User: The target is a DUF6086 family protein from an unclassified Undibacterium: MGYWIGIGDKSIWQPSLTIGKLFIAQIRVMENVLKLESGFVEQASDMFDIHEDQLNVFIAKLCEFQTESRHVVLKSQLLPTLAIMIELFKRVNSGNFEKLLVSEELLAISAEVSKSMPS
The starting nanobody is: EVQLVESGGGLVQPGGSLRLSCAASGRTSDIYVMGWFRQAPGKGRELVASIWRKSGSTYYPDSVEGRFTISRDNAKRMVYLQMNSLRAEDTAVYYCAAYVVFSPSSSELYWGQGTQVTVSS

In silico complex, binder last:
């Protein structure tokens, strides 16, 4: 049994139960830090709908936060979740939004984790 | 709504320089980040420079770092790309892009029409 994260009837990501719980918990912490809704909305147990307009703004804020910081600890804490978020953003959007918001290094990390992110 | 208009493209010899300009109009105060992309024939668009409106922080991929410089003039609503030490592989259509956040749940990516840069001996 795992999580379902999608838009309408379209599955975007189906992580394992453990990975899904961890990811959503991290997102909720980041929502509190940024004082901003992420667009991940619980529909039912272990099922989340992505509200694209909120997600797009949330990712832009996270990317700004990551880019502006000079604190190695903060950047290290954000990186794993942000890499997953960038892949989800790419799956939700048809443009090249992520390339404007993130470095090639982060895009490469995101591409590597995407290989283990079944939709 | 935001509109972007590029200018400054042209033909230049290898080793030469060009400066591209991007004029932004409309709701430009809501721009988060602006950048330049390029697209060579048969290839996808690739980022060559970006600049965050609030901090002025910049980013460049390795292929152009040290040769290209992005800058801005917020009062004139302009973003510039100074391209030095140009090479044949820099030949492409260059596009200005802006990511604009209107509210916590409203954002959009805008593109200019593009300007051709050709590096040829």
């Amino acid at each position: 049994m795992g999580y379902w994260i999608g838009i309408g009837d379209k599955s975007i990501w189906q992580p394992s139960l453990t990975i899904g719980k961890l990811f959503i918990a991290q997102i909720r912490v980041m929502e509190n830090v940024l004082k901003l809704e992420s667009g991940f909305v619980e529909q039912a147990s272990d099922m989340f709908d992505i509200h694209e307009d909120q997600l797009n703004v949330f990712i832009a804020k996270l990317c700004e936060f990551q880019t502006e910081s000079r604190h190695v600890v903060l950047k290290s804490q954000l990186l794993p979740t942000l890499a997953i978020m960038i892949e989800l953003f790419k799956r939700v959007n048809s443009g090249n939004f992520e390339k404007l918001l993130v470095s090639e290094e982060l895009l490469a990390i995101s591409a590597e984790v995407s290989k283990s992110m079944p939709s | 709504e935001v509109q972007l208009v590029e200018s400054g493209g042209g033909l230049v010899q290898p080793g030469g320089s060009l400066r591209l300009s991007c004029a932004a109009s409309g709701r430009t105060s809501d721009i988060y980040v602006m950048g330049w992309f390029r697209q060579a024939p048969g290839k996808g668009r690739e980022l060559v420079a970006s600049i965050w409106r609030k901090s002025g922080s910049t980013y460049y991929p390795d292929s152009v770092e040290g040769r290209f410089t992005i800058s801005r003039d917020n009062a004139k609503r302009m973003v510039y790309l100074q391209m030095n030490s140009l090479r044949a592989e820099d030949t492409a259509v260059y596009y200005c892009a802006a990511y604009v956040v209107f509210s916590p749940s409203s954002s959009e990516l805008y593109w200019g029409q593009g300007t051709q840069v050709t590096v040829s001996s």
How does it sit?

Advisor: It lies across target helices and adjoining loops. Numbering each chain sequentially, CDR3's Y99 rests on target A60, F97 and L101, CDR2's W52 on target C63, E64, T67 and L101, and binder V33, F37 and L47 on target L100. All structures and outcomes here are computed, not measured.

User: Is binding worse or better with binder edits G35M, Y99H and P104K?

Advisor: G35 grazes target L100, Y99 also hydrogen-bonds to target N56's backbone, and P104 meets target L36. Predicted binding is far worse. No reliable pose emerges; histidine may be too polar for that nonpolar patch.

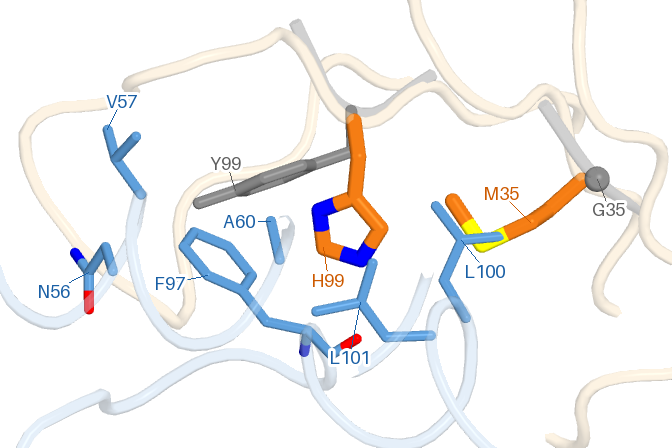
Y99H and G35M near target A60, F97 and L100, with old side chains gray, new ones orange and target residues blue. Dashes in these pictures mark polar contacts in a single prediction; the discussion ignores those that don't recur across predictions.

User: What is the impact of Y59H, Y99R and L109A?

Advisor: Beyond Y99's contacts, Y59 lies against target S103 and E104, and L109 against target F97. Predicted binding strength drops sharply. No placement is convincing, plausibly because charge and smaller side chains replace hydrophobic packing.

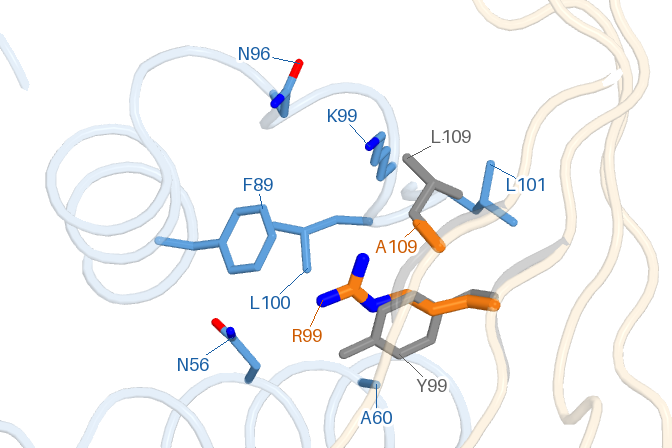
Y99R and L109A near target A60, F89 and L101.

User: I can only afford improvements. Does Y59V, S103R and L109F qualify?

Advisor: Y59 and L109 sit as before, while binder S103 skims target V57. It doesn't; predicted binding is about flat. F109 reaches target F89, F97 and L100, perhaps offsetting V59's lost packing and backbone hydrogen bond.

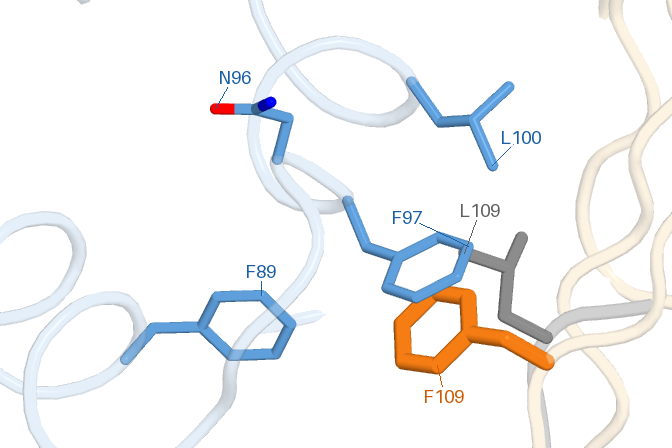
L109F beside target F89, F97 and L100.

User: Worse or better with S57L, P104V and S106N?

Advisor: S57 brushes target T67 and E68, P104 meets target L36, and S106 skims target D53 and V57. Worse, by prediction. L57 now leans on target T67 and V104 keeps target L36, so the contacts don't explain the decline.

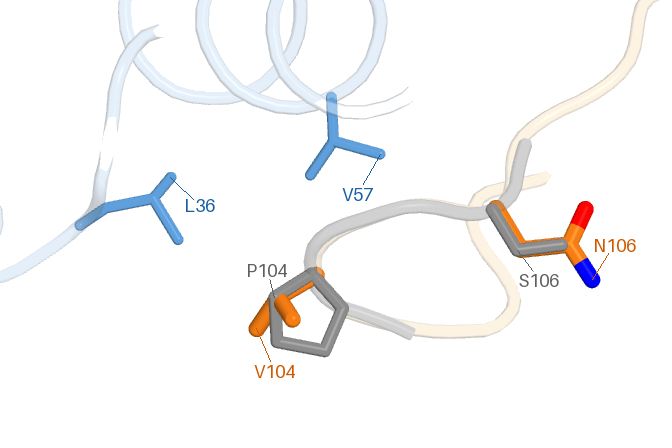
P104V and S106N with target L36 and V57.

User: How do G56S, T58P and Y99F affect binding?

Advisor: G56 and T58 in CDR2 lack steady contacts, while Y99 bonds to target N56. Predicted strength increases, making this candidate the current lead. F99 loses that bond but keeps its packing, binder R53 forms a salt bridge with target E64, and binder S57 hydrogen-bonds to target R70. A plain ring may suit the patch, or CDR2 may settle more favorably.

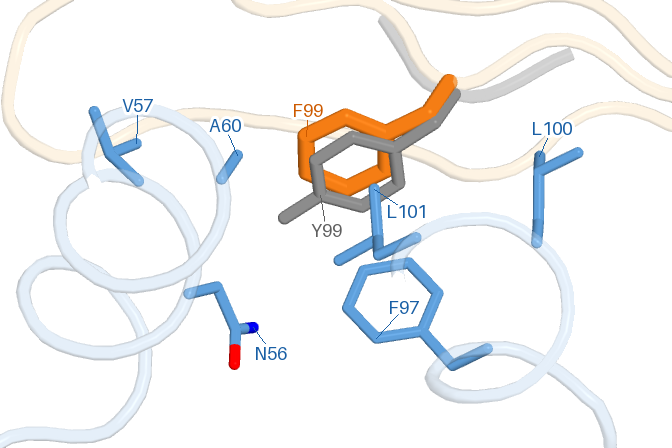
Y99F among target N56, A60, F97 and L101.

User: Does V33I with S50E earn a place in my budget?

Advisor: V33 in CDR1 presses on target L100, which binder S50 just reaches. No; predicted binding falls steeply. There is no dependable pose, and extra bulk or charge beside that leucine may be responsible.

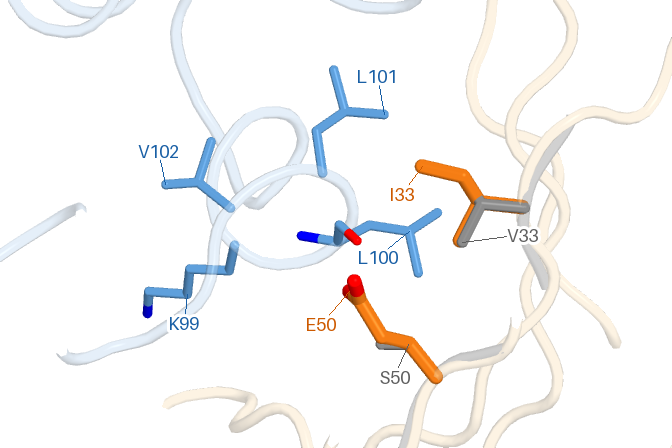
V33I and S50E near target K99, L100 and L101.

User: Is binding worse or better with Y32Q, F99Y and L109Y?

Advisor: Y32 rests on target K61, F99 on the nonpolar patch, and L109 on target F97. It is predicted to be worse. Y99 regains its hydrogen bond and Y109 packs more broadly, but Q32 makes only light contact and CDR2's new polar links vanish, which may outweigh those gains.

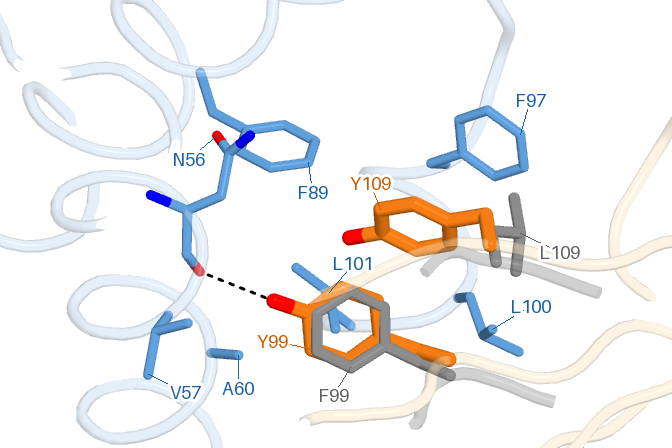
F99Y and L109Y with target N56, F89 and F97.

User: What do K54L and F99N do?

Advisor: K54 in CDR2 grazes target E64 and E68, and F99 covers target A60, F97 and L101. Computed binding strength decreases greatly. No pose is trustworthy; small, polar asparagine probably cannot replace the ring.

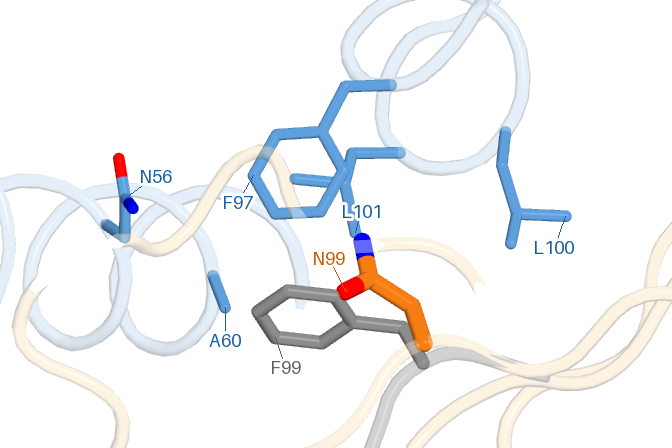
F99N near target A60, F97 and L101.

User: Is R53I, F99R and S105A worth funding?

Advisor: R53 pairs with target E64, F99 covers the patch, and S105 skims target D53, Q54 and V57. No; expected binding goes far down. The placement is uncertain, as with the earlier arginine at 99, suggesting the patch resists charge.

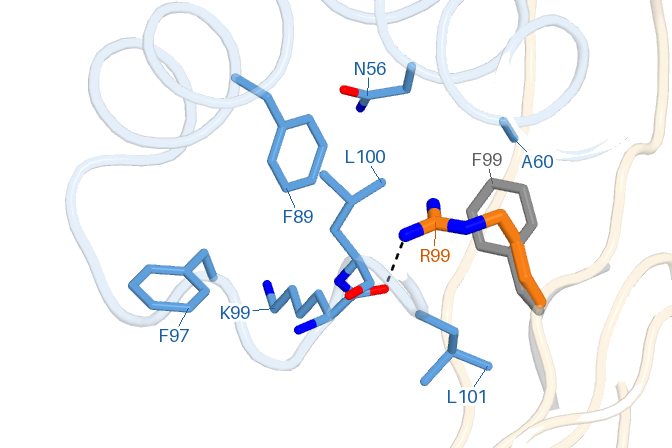
F99R near target A60, F97 and L100.

User: Better or worse with V101I and S103G?

Advisor: Both CDR3 residues touch target V57, the serine only lightly. Neither; predicted binding is essentially unchanged. I101 also reaches target K61, but contacts with target R70 and L36 disappear elsewhere, possibly cancelling the gain.

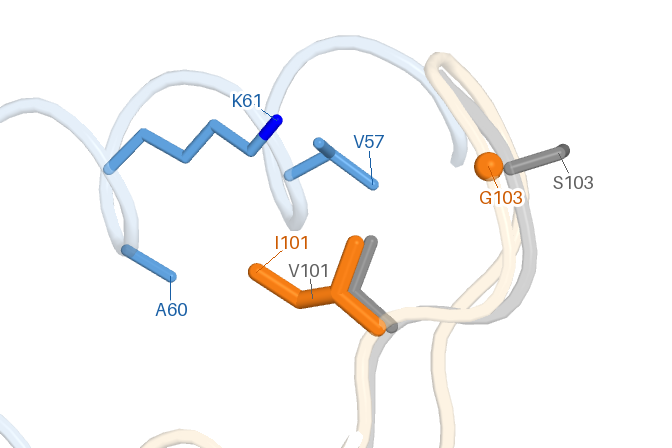
V101I and S103G beside target V57 and K61.

User: Identify the impact of R53I, S56G and S105T.

Advisor: R53 bridges to target E64 near the like-charged K61, S56 grazes target R70, and S105 brushes the target helix around Q54. Modelled strength decreases. T105 settles against target Q54, but I53 and G56 make no lasting contact. Lost hydrogen bonds to target R70, K99 and E104 may contribute.

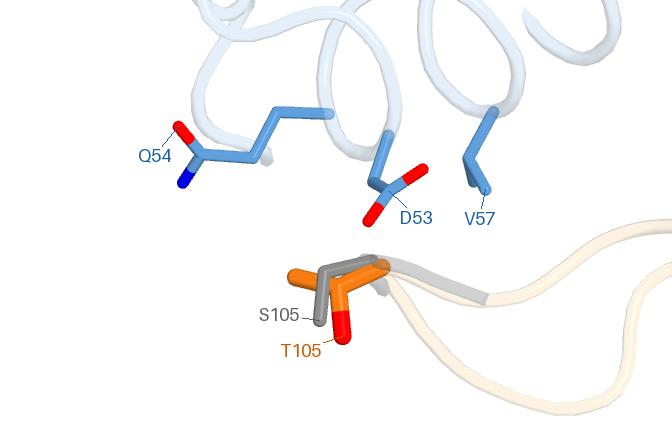
S105T with target D53, Q54 and V57.

User: Does S103N, S107D and L109I qualify as an improvement?

Advisor: Both serines skim target V57, S107 also brushes target N56, and L109 meets target F97. It doesn't; predicted binding plunges. Without a credible pose, the cause is unclear.

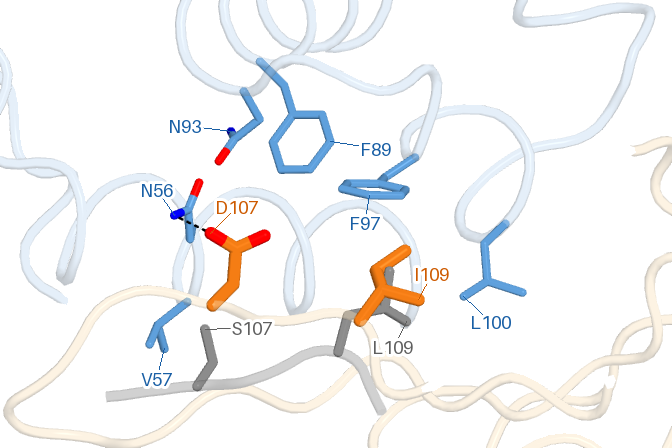
L109I and S107D near target N56, V57 and F97.

User: Is binding worse or better with Y32I and E108D?

Advisor: Y32 in CDR1 lies on target K61, while E108 in CDR3 has no stable partner. Better, by prediction, and this becomes the current lead. I32 shifts onto target A60, and D108 stays free. A compact hydrophobe may suit that alanine, though hydrogen bonds are lost elsewhere and neither edit is tested alone.

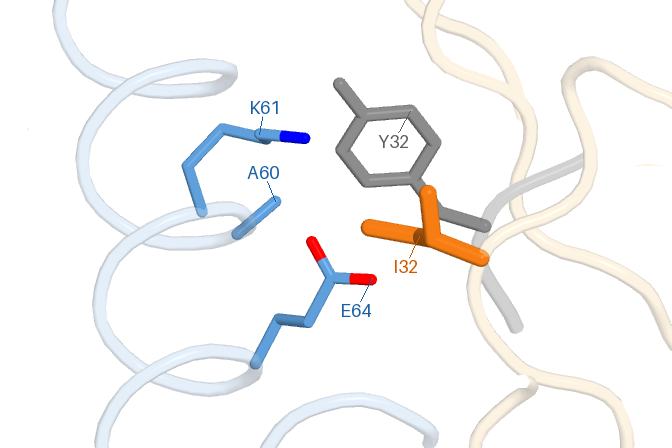
Y32I beside target A60, K61 and E64.

User: How do D30N, R53V and V101I change binding?

Advisor: D30 has no steady contact, R53 sits by target E64 and K61, and V101 rests on target V57. Predicted strength increases, so this candidate is now the current lead. V53 gives up the salt bridge and I101 adds target K61, while binder K54 pairs with target E68 and binder S55 hydrogen-bonds to target T67. V101I brought no net gain alongside S103G, so these CDR2 contacts may matter.

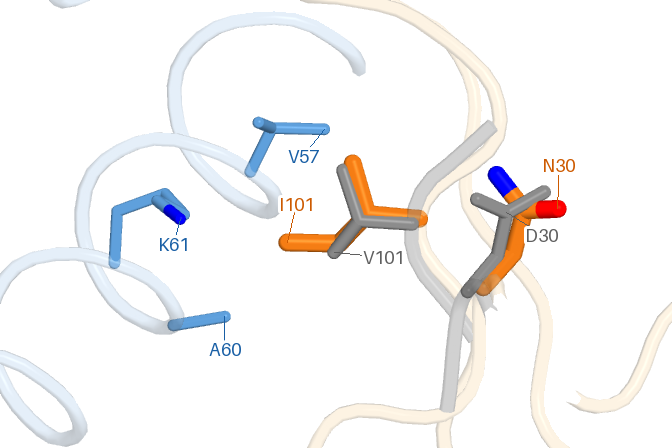
V101I and D30N with target V57, A60 and K61.

User: Does S57N, P104A and S106D merit my budget?

Advisor: S57 bonds to target T67's backbone, P104 meets target L36, and S106 grazes target V57. No; predicted binding drops heavily. N57 loses the bond, A104 and D106 disengage, and the K54 and S55 links disappear, probably loosening both loops.

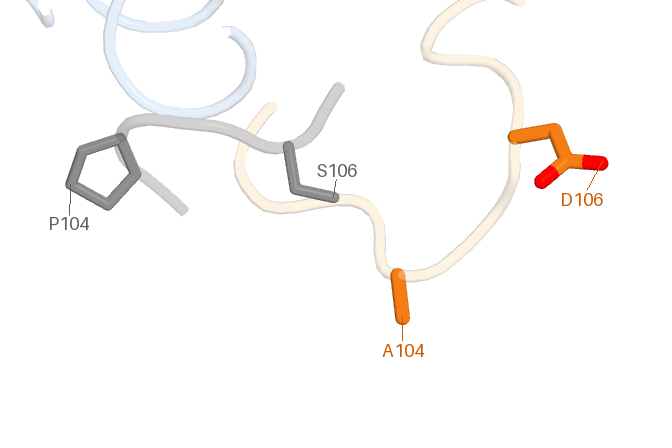
P104A and S106D, with no target residue near enough to draw.

User: Worse or better with S103G, S107T and L109F?

Advisor: Binder S103 skims target V57, S107 hydrogen-bonds to target N56, and L109 now lies on target E98. Worse, as modelled. T107 trades its bond for packing, and F109 meets target F97. K54's salt bridge and S55's hydrogen bond also go, suggesting the new packing cannot repay the polar losses.

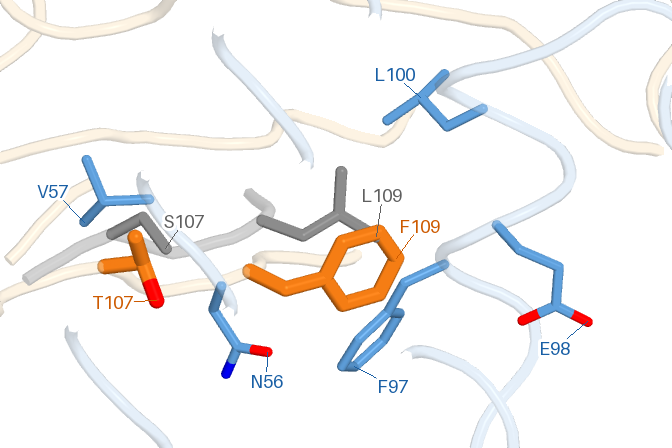
S107T and L109F with target N56, F97 and E98.

User: What is the effect of S55F, I101L and P104K?

Advisor: S55 bonds to target T67, I101 spans target V57 and K61, and P104 meets target L36. Predicted strength decreases sharply. No reliable pose remains; phenylalanine cannot make serine's hydrogen bond, though any of these edits could be responsible.

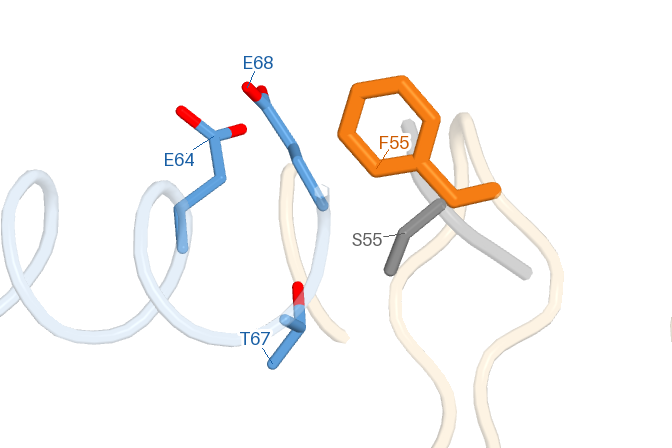
S55F near target E64, T67 and E68.

User: Which design is best overall?

Advisor: The current lead, carrying D30N, Y32I, R53V, G56S, T58P, Y99F, V101I and E108D. It has a confidently modelled interface and is predicted to bind far better than the start.
Its sequence is: EVQLVESGGGLVQPGGSLRLSCAASGRTSNIIVMGWFRQAPGKGRELVASIWVKSSSPYYPDSVEGRFTISRDNAKRMVYLQMNSLRAEDTAVYYCAAFVIFSPSSSDLYWGQGTQVTVSS

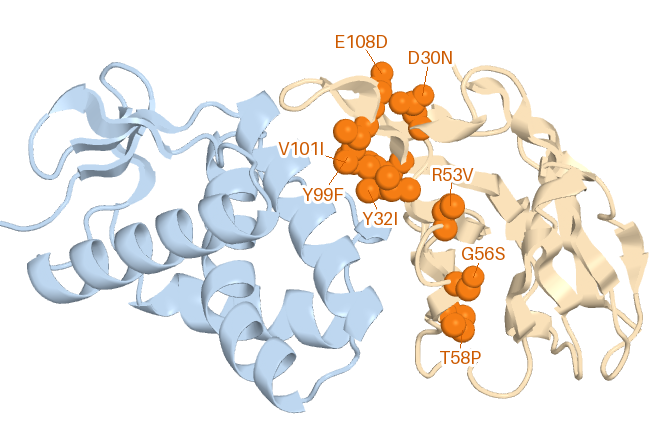
The final complex, with the target pale blue, the binder pale orange and changed side chains as orange spheres.

User: What does this target want from a binder?

Advisor: The predictions favor a hydrophobic center: F99 on target A60 and L101, W52 against the target helix around C63, and V33 and F37 on target L100. Around it they favor aliphatic side chains, with I32 on target A60, I101 on target V57 and K61, and P104 on target L36.

At the rim they favor polar partners: positive K54 for target E68, small hydroxyl-bearing S55 and S57 for target T67, S107 for target N56, and Y59 for target E104's backbone.

They disfavor histidine, asparagine or arginine at binder position 99, bulk and charge added together at 33 and 50, and replacing P104. Larger rings at 109 bring no predicted gain. Because the edits come in groups, each single-position preference remains an inference.